# Tuning an antibody against phosphoribosyl-AMP cyclohydrolase

The starting design is an antibody Fv that sets all six CDR loops against bacterial phosphoribosyl-AMP cyclohydrolase, surrounding the end of a helix and reaching the strand beside it. Every structure and binding outcome here comes from computer prediction, not measurement.

Target: MDFSLLKFSQDGLIPCIVQDADSGEVLMMAWMNADTLARTLQCGETVFWSRSRQEVWHKGATSGNTQKLVELRYDCDGDTLLARVRPAGPACHTGARSCFFRAFDAPTGS

Starting design: VH: QVQLQQWGAGLLKPSETLSLTCAVYGGSFSIYIESWIRQPPGKGLEWIGEIVDGRTITYNPSLKSRVTMSVDTSKNQFSLKVSSVTAADTAVYFCARIYILGKARAVWGKGTTVTVSS VL: QSVLTQPPSASGTPGQRVSISCSGSSSNIRGSNVWWYQQLPGTAPKLLIFRDDDRPSGVPDRFSGSKSGTSASLAISGLRSEDEADYYCAAWEIDTWSRVFGTGTKVTVL

Predicted starting complex, target first:
Amino acid sequence: MDFSLLKFSQDGLIPCIVQDADSGEVLMMAWMNADTLARTLQCGETVFWSRSRQEVWHKGATSGNTQKLVELRYDCDGDTLLARVRPAGPACHTGARSCFFRAFDAPTGS
Amino acid sequence: QVQLQQWGAGLLKPSETLSLTCAVYGGSFSIYIESWIRQPPGKGLEWIGEIVDGRTITYNPSLKSRVTMSVDTSKNQFSLKVSSVTAADTAVYFCARIYILGKARAVWGKGTTVTVSS
Amino acid sequence: QSVLTQPPSASGTPGQRVSISCSGSSSNIRGSNVWWYQQLPGTAPKLLIFRDDDRPSGVPDRFSGSKSGTSASLAISGLRSEDEADYYCAAWEIDTWSRVFGTGTKVTVL
Repeated sequence: MDFSLLKFSQDGLIPCIVQDADSGEVLMMAWMNADTLARTLQCGETVFWSRSRQEVWHKGATSGNTQKLVELRYDCDGDTLLARVRPAGPACHTGARSCFFRAFDAPTGS
Repeated sequence: QVQLQQWGAGLLKPSETLSLTCAVYGGSFSIYIESWIRQPPGKGLEWIGEIVDGRTITYNPSLKSRVTMSVDTSKNQFSLKVSSVTAADTAVYFCARIYILGKARAVWGKGTTVTVSS
Repeated sequence: QSVLTQPPSASGTPGQRVSISCSGSSSNIRGSNVWWYQQLPGTAPKLLIFRDDDRPSGVPDRFSGSKSGTSASLAISGLRSEDEADYYCAAWEIDTWSRVFGTGTKVTVL
């Protein structure tokens, strides 16, 4: 496999879904470009491109909430990545394990 | 089964350019990193640089001004050049290919002894 | 400045457990994945551990890796004469965007 199978956007970006490799929980989504994807593979932890800050974003570099890359998949069209990780801590800046903790139809109690 | 074969001139004079080539036989679908590593006599390992999936090249900052790496994908080869060599560049030079996803695998060349005369 | 420090030597008798430390910093060992290499005399290094604690196919389970904070460790249980070699840790240094090796440990089997 090589990066030629991937379809980056006009801005050179590709979305990356982050999934807990053990539980299967979807933890977050963020963007990569070709450089941050290479950095992810080199350091073994997710490195994103921050669109708002226009800079490299190594997830958890200061907080310690890193995401160790176990497996990398791409979708059938090659325009989305799935990074399967072992998280060292919460994916969400709020402290939640997953950034997807809110729902439009909130689940009832147990 | 993946195998690496490396070659290049092993005896140089100061100020010459070191040039090494590594050919890869076999392969897989997995993403890989290709690296050059050197080891001076009786010393530890020093990373020179690496190429991610034939595309992104990263160099050791202390060597970056003198080092060029390249890929020839049609021949399945990657190469190292070190300009302006000195006796400090005397080492065994290894090429390696590392498959980093899933169950990682590493395949190393046998090494090329490079001696820079004093 | 980016140096991963290992003890220069370690020894044991056959059947014993030997541990090798690898000391670094938040910008390398904590901020990336730790790799371990075995180098038998006169040969190229061989990958022993990747992603802190995973083993490649063909590496016996008596080799194990661990990481805590800015320090990593390789353990060899059931020491055998063929384990006499040099051992190197490696990590990614985010401050210089480069790969760094440890200083190396010579393991002697007595």

Numbering runs sequentially along each chain. Antibody residues are marked heavy or light; unmarked residues belong to the target.

At the centre, target Q42 forms hydrogen bonds with heavy E50, heavy T58 and light R99. Heavy I31, V52 and I100 gather around target L41, while light D52 and D54 pair with the target's K68 and R86.

## Round 1: heavy V52I and light R51F

Heavy V52 rests against target L41 and Q42, and light R51 against K68. What happens with isoleucine at the first position and phenylalanine at the second?

Result: Predicted binding is greatly reduced. No reliable pose emerges, so contacts cannot tell us which mutation is responsible.

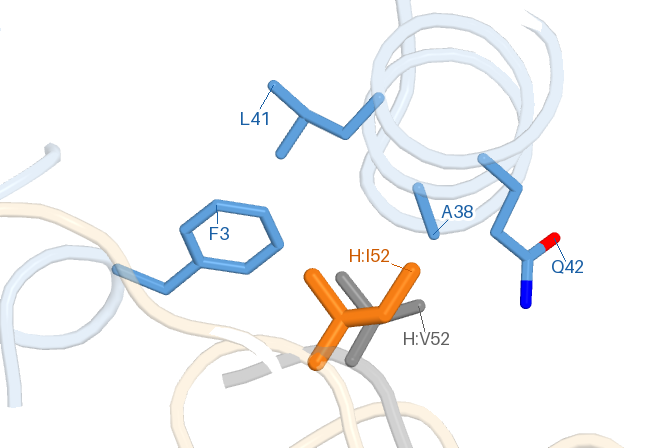
Heavy V52I, with the old side chain gray, the new one orange, and target F3, A38, L41 and Q42 blue. The close-ups each come from a single predicted structure, whose polar contacts are dashed; the description keeps to bonds found in a majority of the models.

## Round 2: heavy I33T and light W97Y

Heavy I33 touches target Q42, and light W97 lies against R39. How do a polar threonine and a smaller aromatic ring fare in their places?

Result: The pair sharply reduces predicted binding. The complex is too uncertain to interpret, and the two effects cannot be separated.

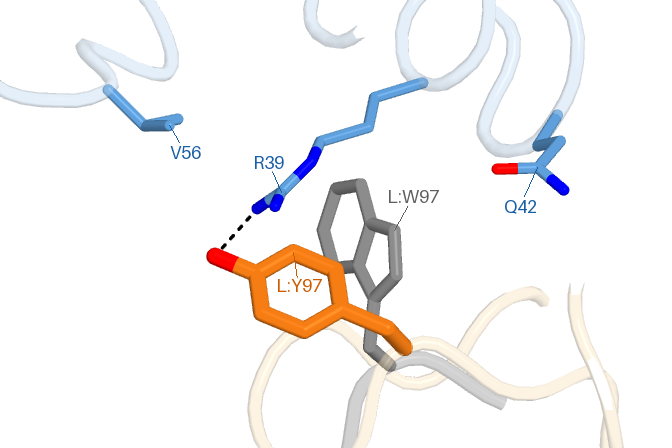
Light W97Y with target R39, Q42 and V56.

## Round 3: light W97E

Light W97 neighbours the positively charged target R39. What does a negative glutamate do there?

Result: Again, predicted binding is greatly reduced. Without a dependable pose the cause stays unclear, though opposite charge alone is apparently insufficient.

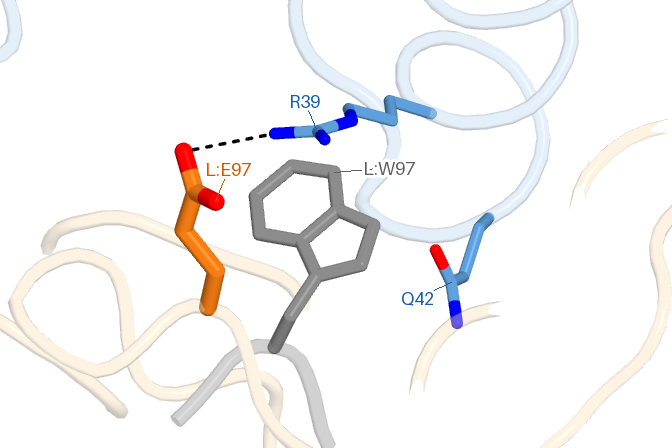
Light W97E beside target R39 and Q42.

## Round 4: heavy T56I

In CDR-H2, heavy T56 touches target A38. What if it becomes isoleucine, still branched but larger and nonpolar?

Result: Predicted binding is improved, and this becomes the current lead. Heavy I56 keeps A38 and reaches F3, plausibly covering a hydrophobic patch better. The gain comes despite a lost salt bridge between light D54 and target R86.

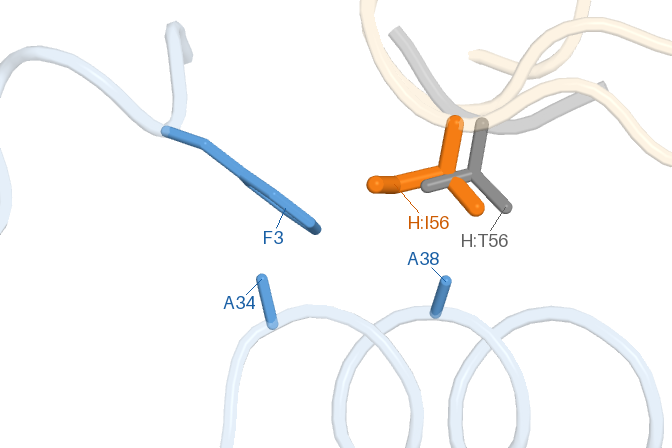
Heavy T56I with target F3, A34 and A38.

## Round 5: light W97D

In the current lead, light W97 contacts target R39 and hydrogen-bonds to Q42. How does aspartate compare?

Result: Predicted binding is essentially unchanged, so the mutation is set aside. Light D97 forms a salt bridge with R39, perhaps offsetting the lost ring contacts. Why glutamate fares so differently, on the starting design, remains unexplained.

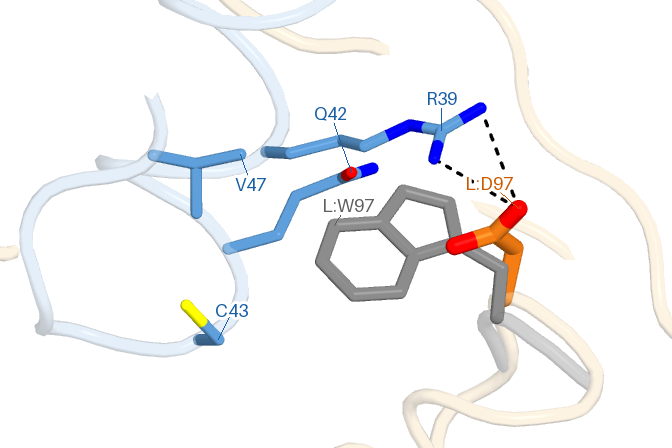
Light W97D near target R39, Q42 and C43.

## Round 6: heavy F29L and light N33S/R99S

Heavy F29 and light N33 make backbone hydrogen bonds to target M1 and C43 respectively, and light R99 bonds to the backbone of Q42. What follows from shrinking all three?

Result: Predicted binding is reduced. The first two bonds survive, but light S99 has no lasting contact. Losing arginine's reach to Q42 is a plausible cause, although this round does not isolate it.

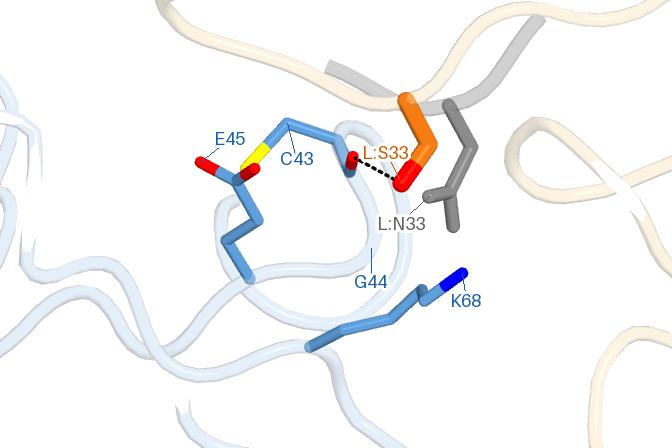
Light N33S with target C43, G44, E45 and K68.

## Round 7: light N33T/W97D

Light N33 sits against target C43 and G44, and light W97 against R39 and Q42. What do threonine and aspartate do together?

Result: They improve predicted binding, and both enter the current lead. Light T33 adds a hydrogen bond to the C43 backbone and touches E45 and K68, while light D97 pairs with R39. Since the aspartate alone is neutral, threonine probably supplies the gain, by itself or in concert with it.

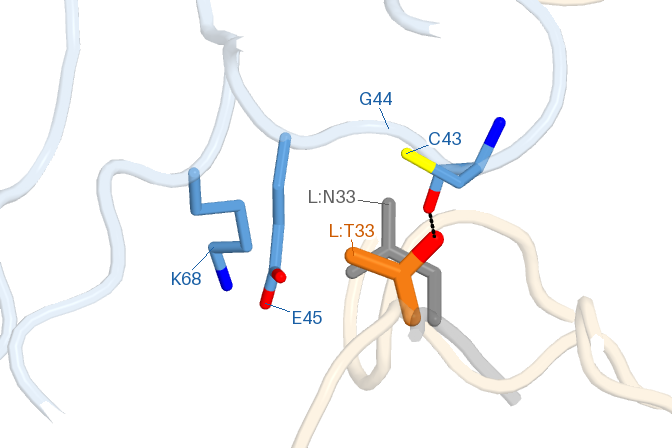
Light N33T beside target C43, G44, E45 and K68.

## Round 8: heavy D53R and light W92V

Heavy D53 contacts target M1 and F3, near the acidic D2, and light W92 spans R39, Q42 and C43. Suppose the first reverses its charge and the second becomes valine: what then?

Result: There is a large reduction in predicted binding. Heavy R53 bonds to the backbones of M1 and D2, but light V92 no longer reaches R39, and heavy V52 leaves Q42. Either mutation could be loosening the central packing.

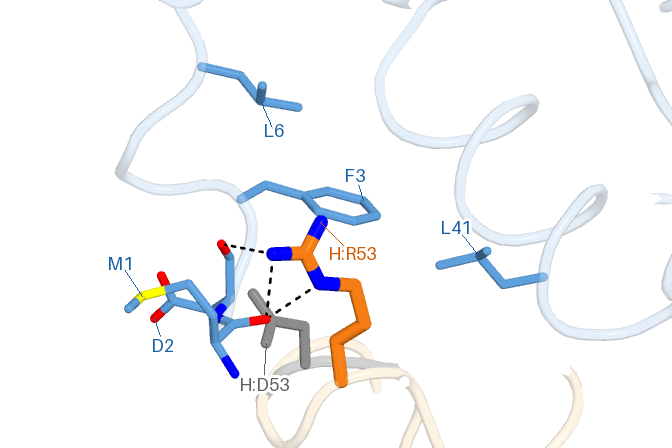
Heavy D53R with target M1, D2, F3 and L41.

## Round 9: heavy G54P and light G31S/D54E

Neither heavy G54 nor light D54 now holds a steady contact, while the backbone of light G31 bonds to target H58. What comes of replacing both glycines and lengthening the acid?

Result: Predicted binding is improved, and all three mutations carry forward. Light E54 restores the salt bridge to R86, light S31 keeps the H58 bond, and heavy P54 only grazes M1. Longer reach and stiffer loops may both help, but their shares are unknown.

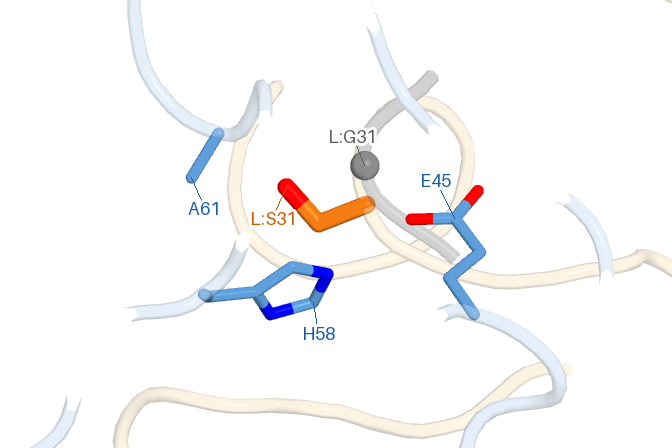
Light G31S near target E45, H58 and A61.

## Round 10: light R51Y

Light R51 lies along target K68 and bonds to the L69 backbone, close to the like-charged R86. How does an uncharged tyrosine behave here?

Result: Tyrosine reduces predicted binding. It touches G44 and L69 and bonds to the L41 backbone, but the backbone hydrogen bond between heavy G102 and target V70 disappears. The ring may be disturbing CDR-H3.

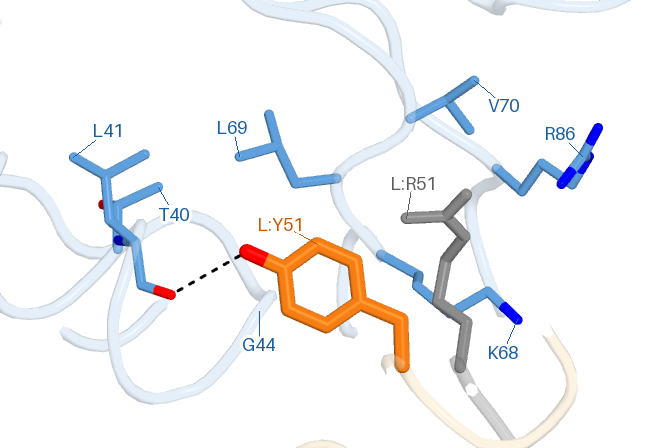
Light R51Y with target L41, G44, K68, L69 and V70.

## Round 11: light S32D

In CDR-L1, light S32 nestles against target C43. What is the effect of aspartate?

Result: Predicted binding is strongly reduced. Light D32 gains a salt bridge to R39 and touches H58, but leaves C43, and light T33 loses its backbone-to-backbone bond there. The larger, charged group seems to displace the loop.

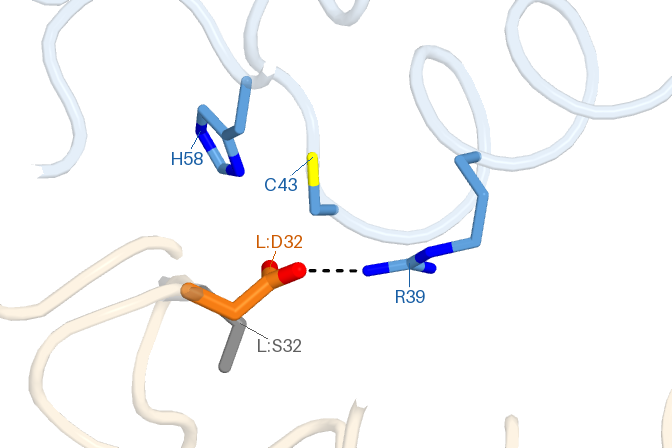
Light S32D with target R39, C43 and H58, the old binder overlaid on the new pose.

## Round 12: light S32L

And if light S32, against target C43, becomes a nonpolar leucine instead?

Result: This too greatly reduces predicted binding. Leucine keeps C43 and adds H58, while light R30 loses its bond to the A61 backbone. These modest changes hardly explain the drop, but both substitutions suggest limited room.

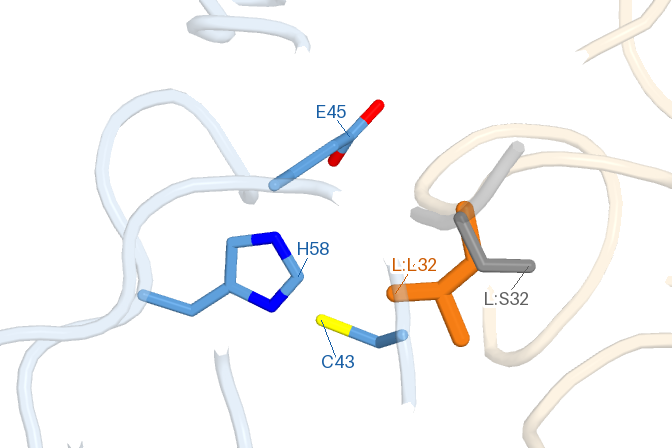
Light S32L beside target C43, E45 and H58.

## Round 13: light R51F

Return to light R51 and its contacts with target K68 and L69. What does phenylalanine do on its own?

Result: Predicted binding is reduced. The ring keeps K68, but the L69 bond goes, as does the bond from heavy G102 to target V70. Tyrosine causes that last loss too, which strengthens the case that rings here unsettle CDR-H3.

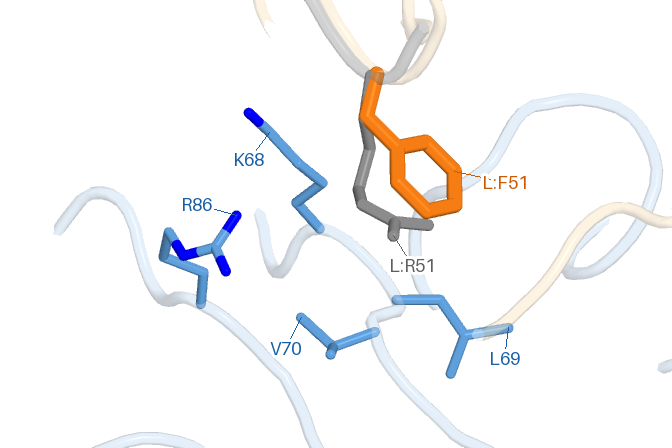
Light R51F with target K68, L69, V70 and R86.

## Round 14: heavy T58R/L101I and light D52E

Heavy T58 bonds to target Q42, heavy L101 covers L69 through L72, and light D52 pairs with K68. How do one new charge and two conservative swaps add up?

Result: Predicted binding is about the same, and the current lead stays. Heavy R58 keeps Q42 and pairs with D35, but approaches the positive R39. Heavy I101 loses L72, and light E52 retains its salt bridge. Gains and losses may cancel.

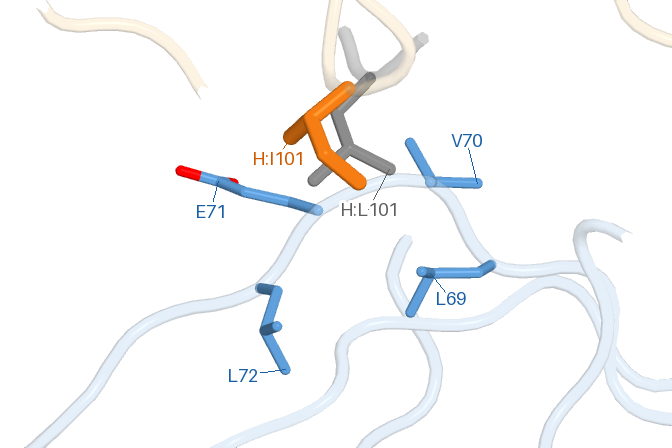
Heavy L101I along target L69, V70, E71 and L72.

## Round 15: light R51N

What if light R51, touching target K68 and L69, becomes a small, polar asparagine?

Result: Predicted binding is effectively unchanged, and arginine stays. Light N51 makes only a backbone hydrogen bond with K68, yet heavy G102 keeps its bond to V70. Arginine's own contacts thus look dispensable, and the aromatic penalty more likely reflects ring bulk.

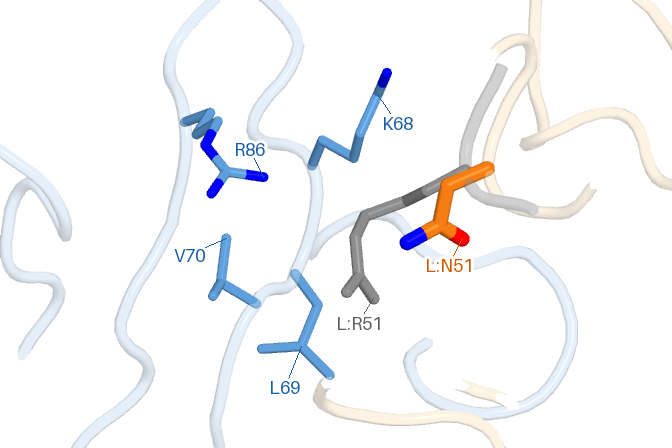
Light R51N beside target K68, L69, V70 and R86.

## The final design

The best design is the lead from round 9, carrying heavy G54P/T56I and light G31S/N33T/D54E/W97D. Its predicted binding is greatly improved over the start, and its interface is modelled with confidence.

Final design: VH: QVQLQQWGAGLLKPSETLSLTCAVYGGSFSIYIESWIRQPPGKGLEWIGEIVDPRIITYNPSLKSRVTMSVDTSKNQFSLKVSSVTAADTAVYFCARIYILGKARAVWGKGTTVTVSS VL: QSVLTQPPSASGTPGQRVSISCSGSSSNIRSSTVWWYQQLPGTAPKLLIFRDDERPSGVPDRFSGSKSGTSASLAISGLRSEDEADYYCAAWEIDTDSRVFGTGTKVTVL

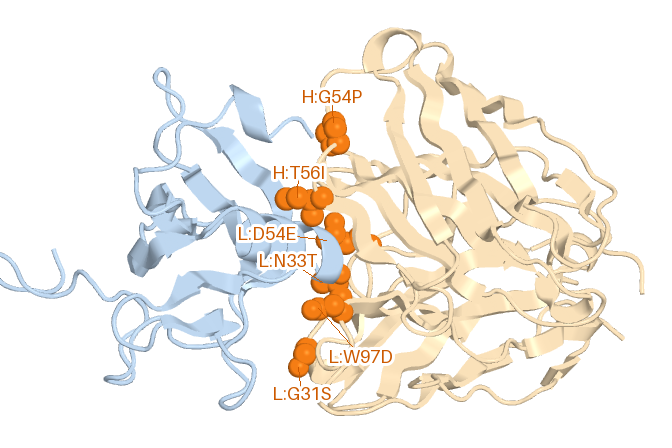
The final complex, with the target pale blue, the binder pale orange and the mutated side chains as orange spheres.

## What does this target want?

The predictions favor a polar centre with hydrophobic flanks. Heavy E50, heavy T58 and light R99 hydrogen-bond to target Q42, with heavy I33 and light W92 packed alongside. A nonpolar side chain at heavy 56 suits the target's F3/A38 patch, while heavy I31, I100 and L101 cover target L41 and the neighbouring strand.

Around the edge, they favor acids facing the target's basic residues: light D52 for K68, light E54 for R86 and light D97 for R39. The last two come with gains only in combination with other mutations. Threonine at light 33 appears to suit the turn at target C43 and G44.

They disfavor enlarging light S32, aromatic rings at light 51 and glutamate at light 97. In these models, a new side-chain contact does not make up for losing the backbone bonds from light T33 to target C43 or from heavy G102 to target V70.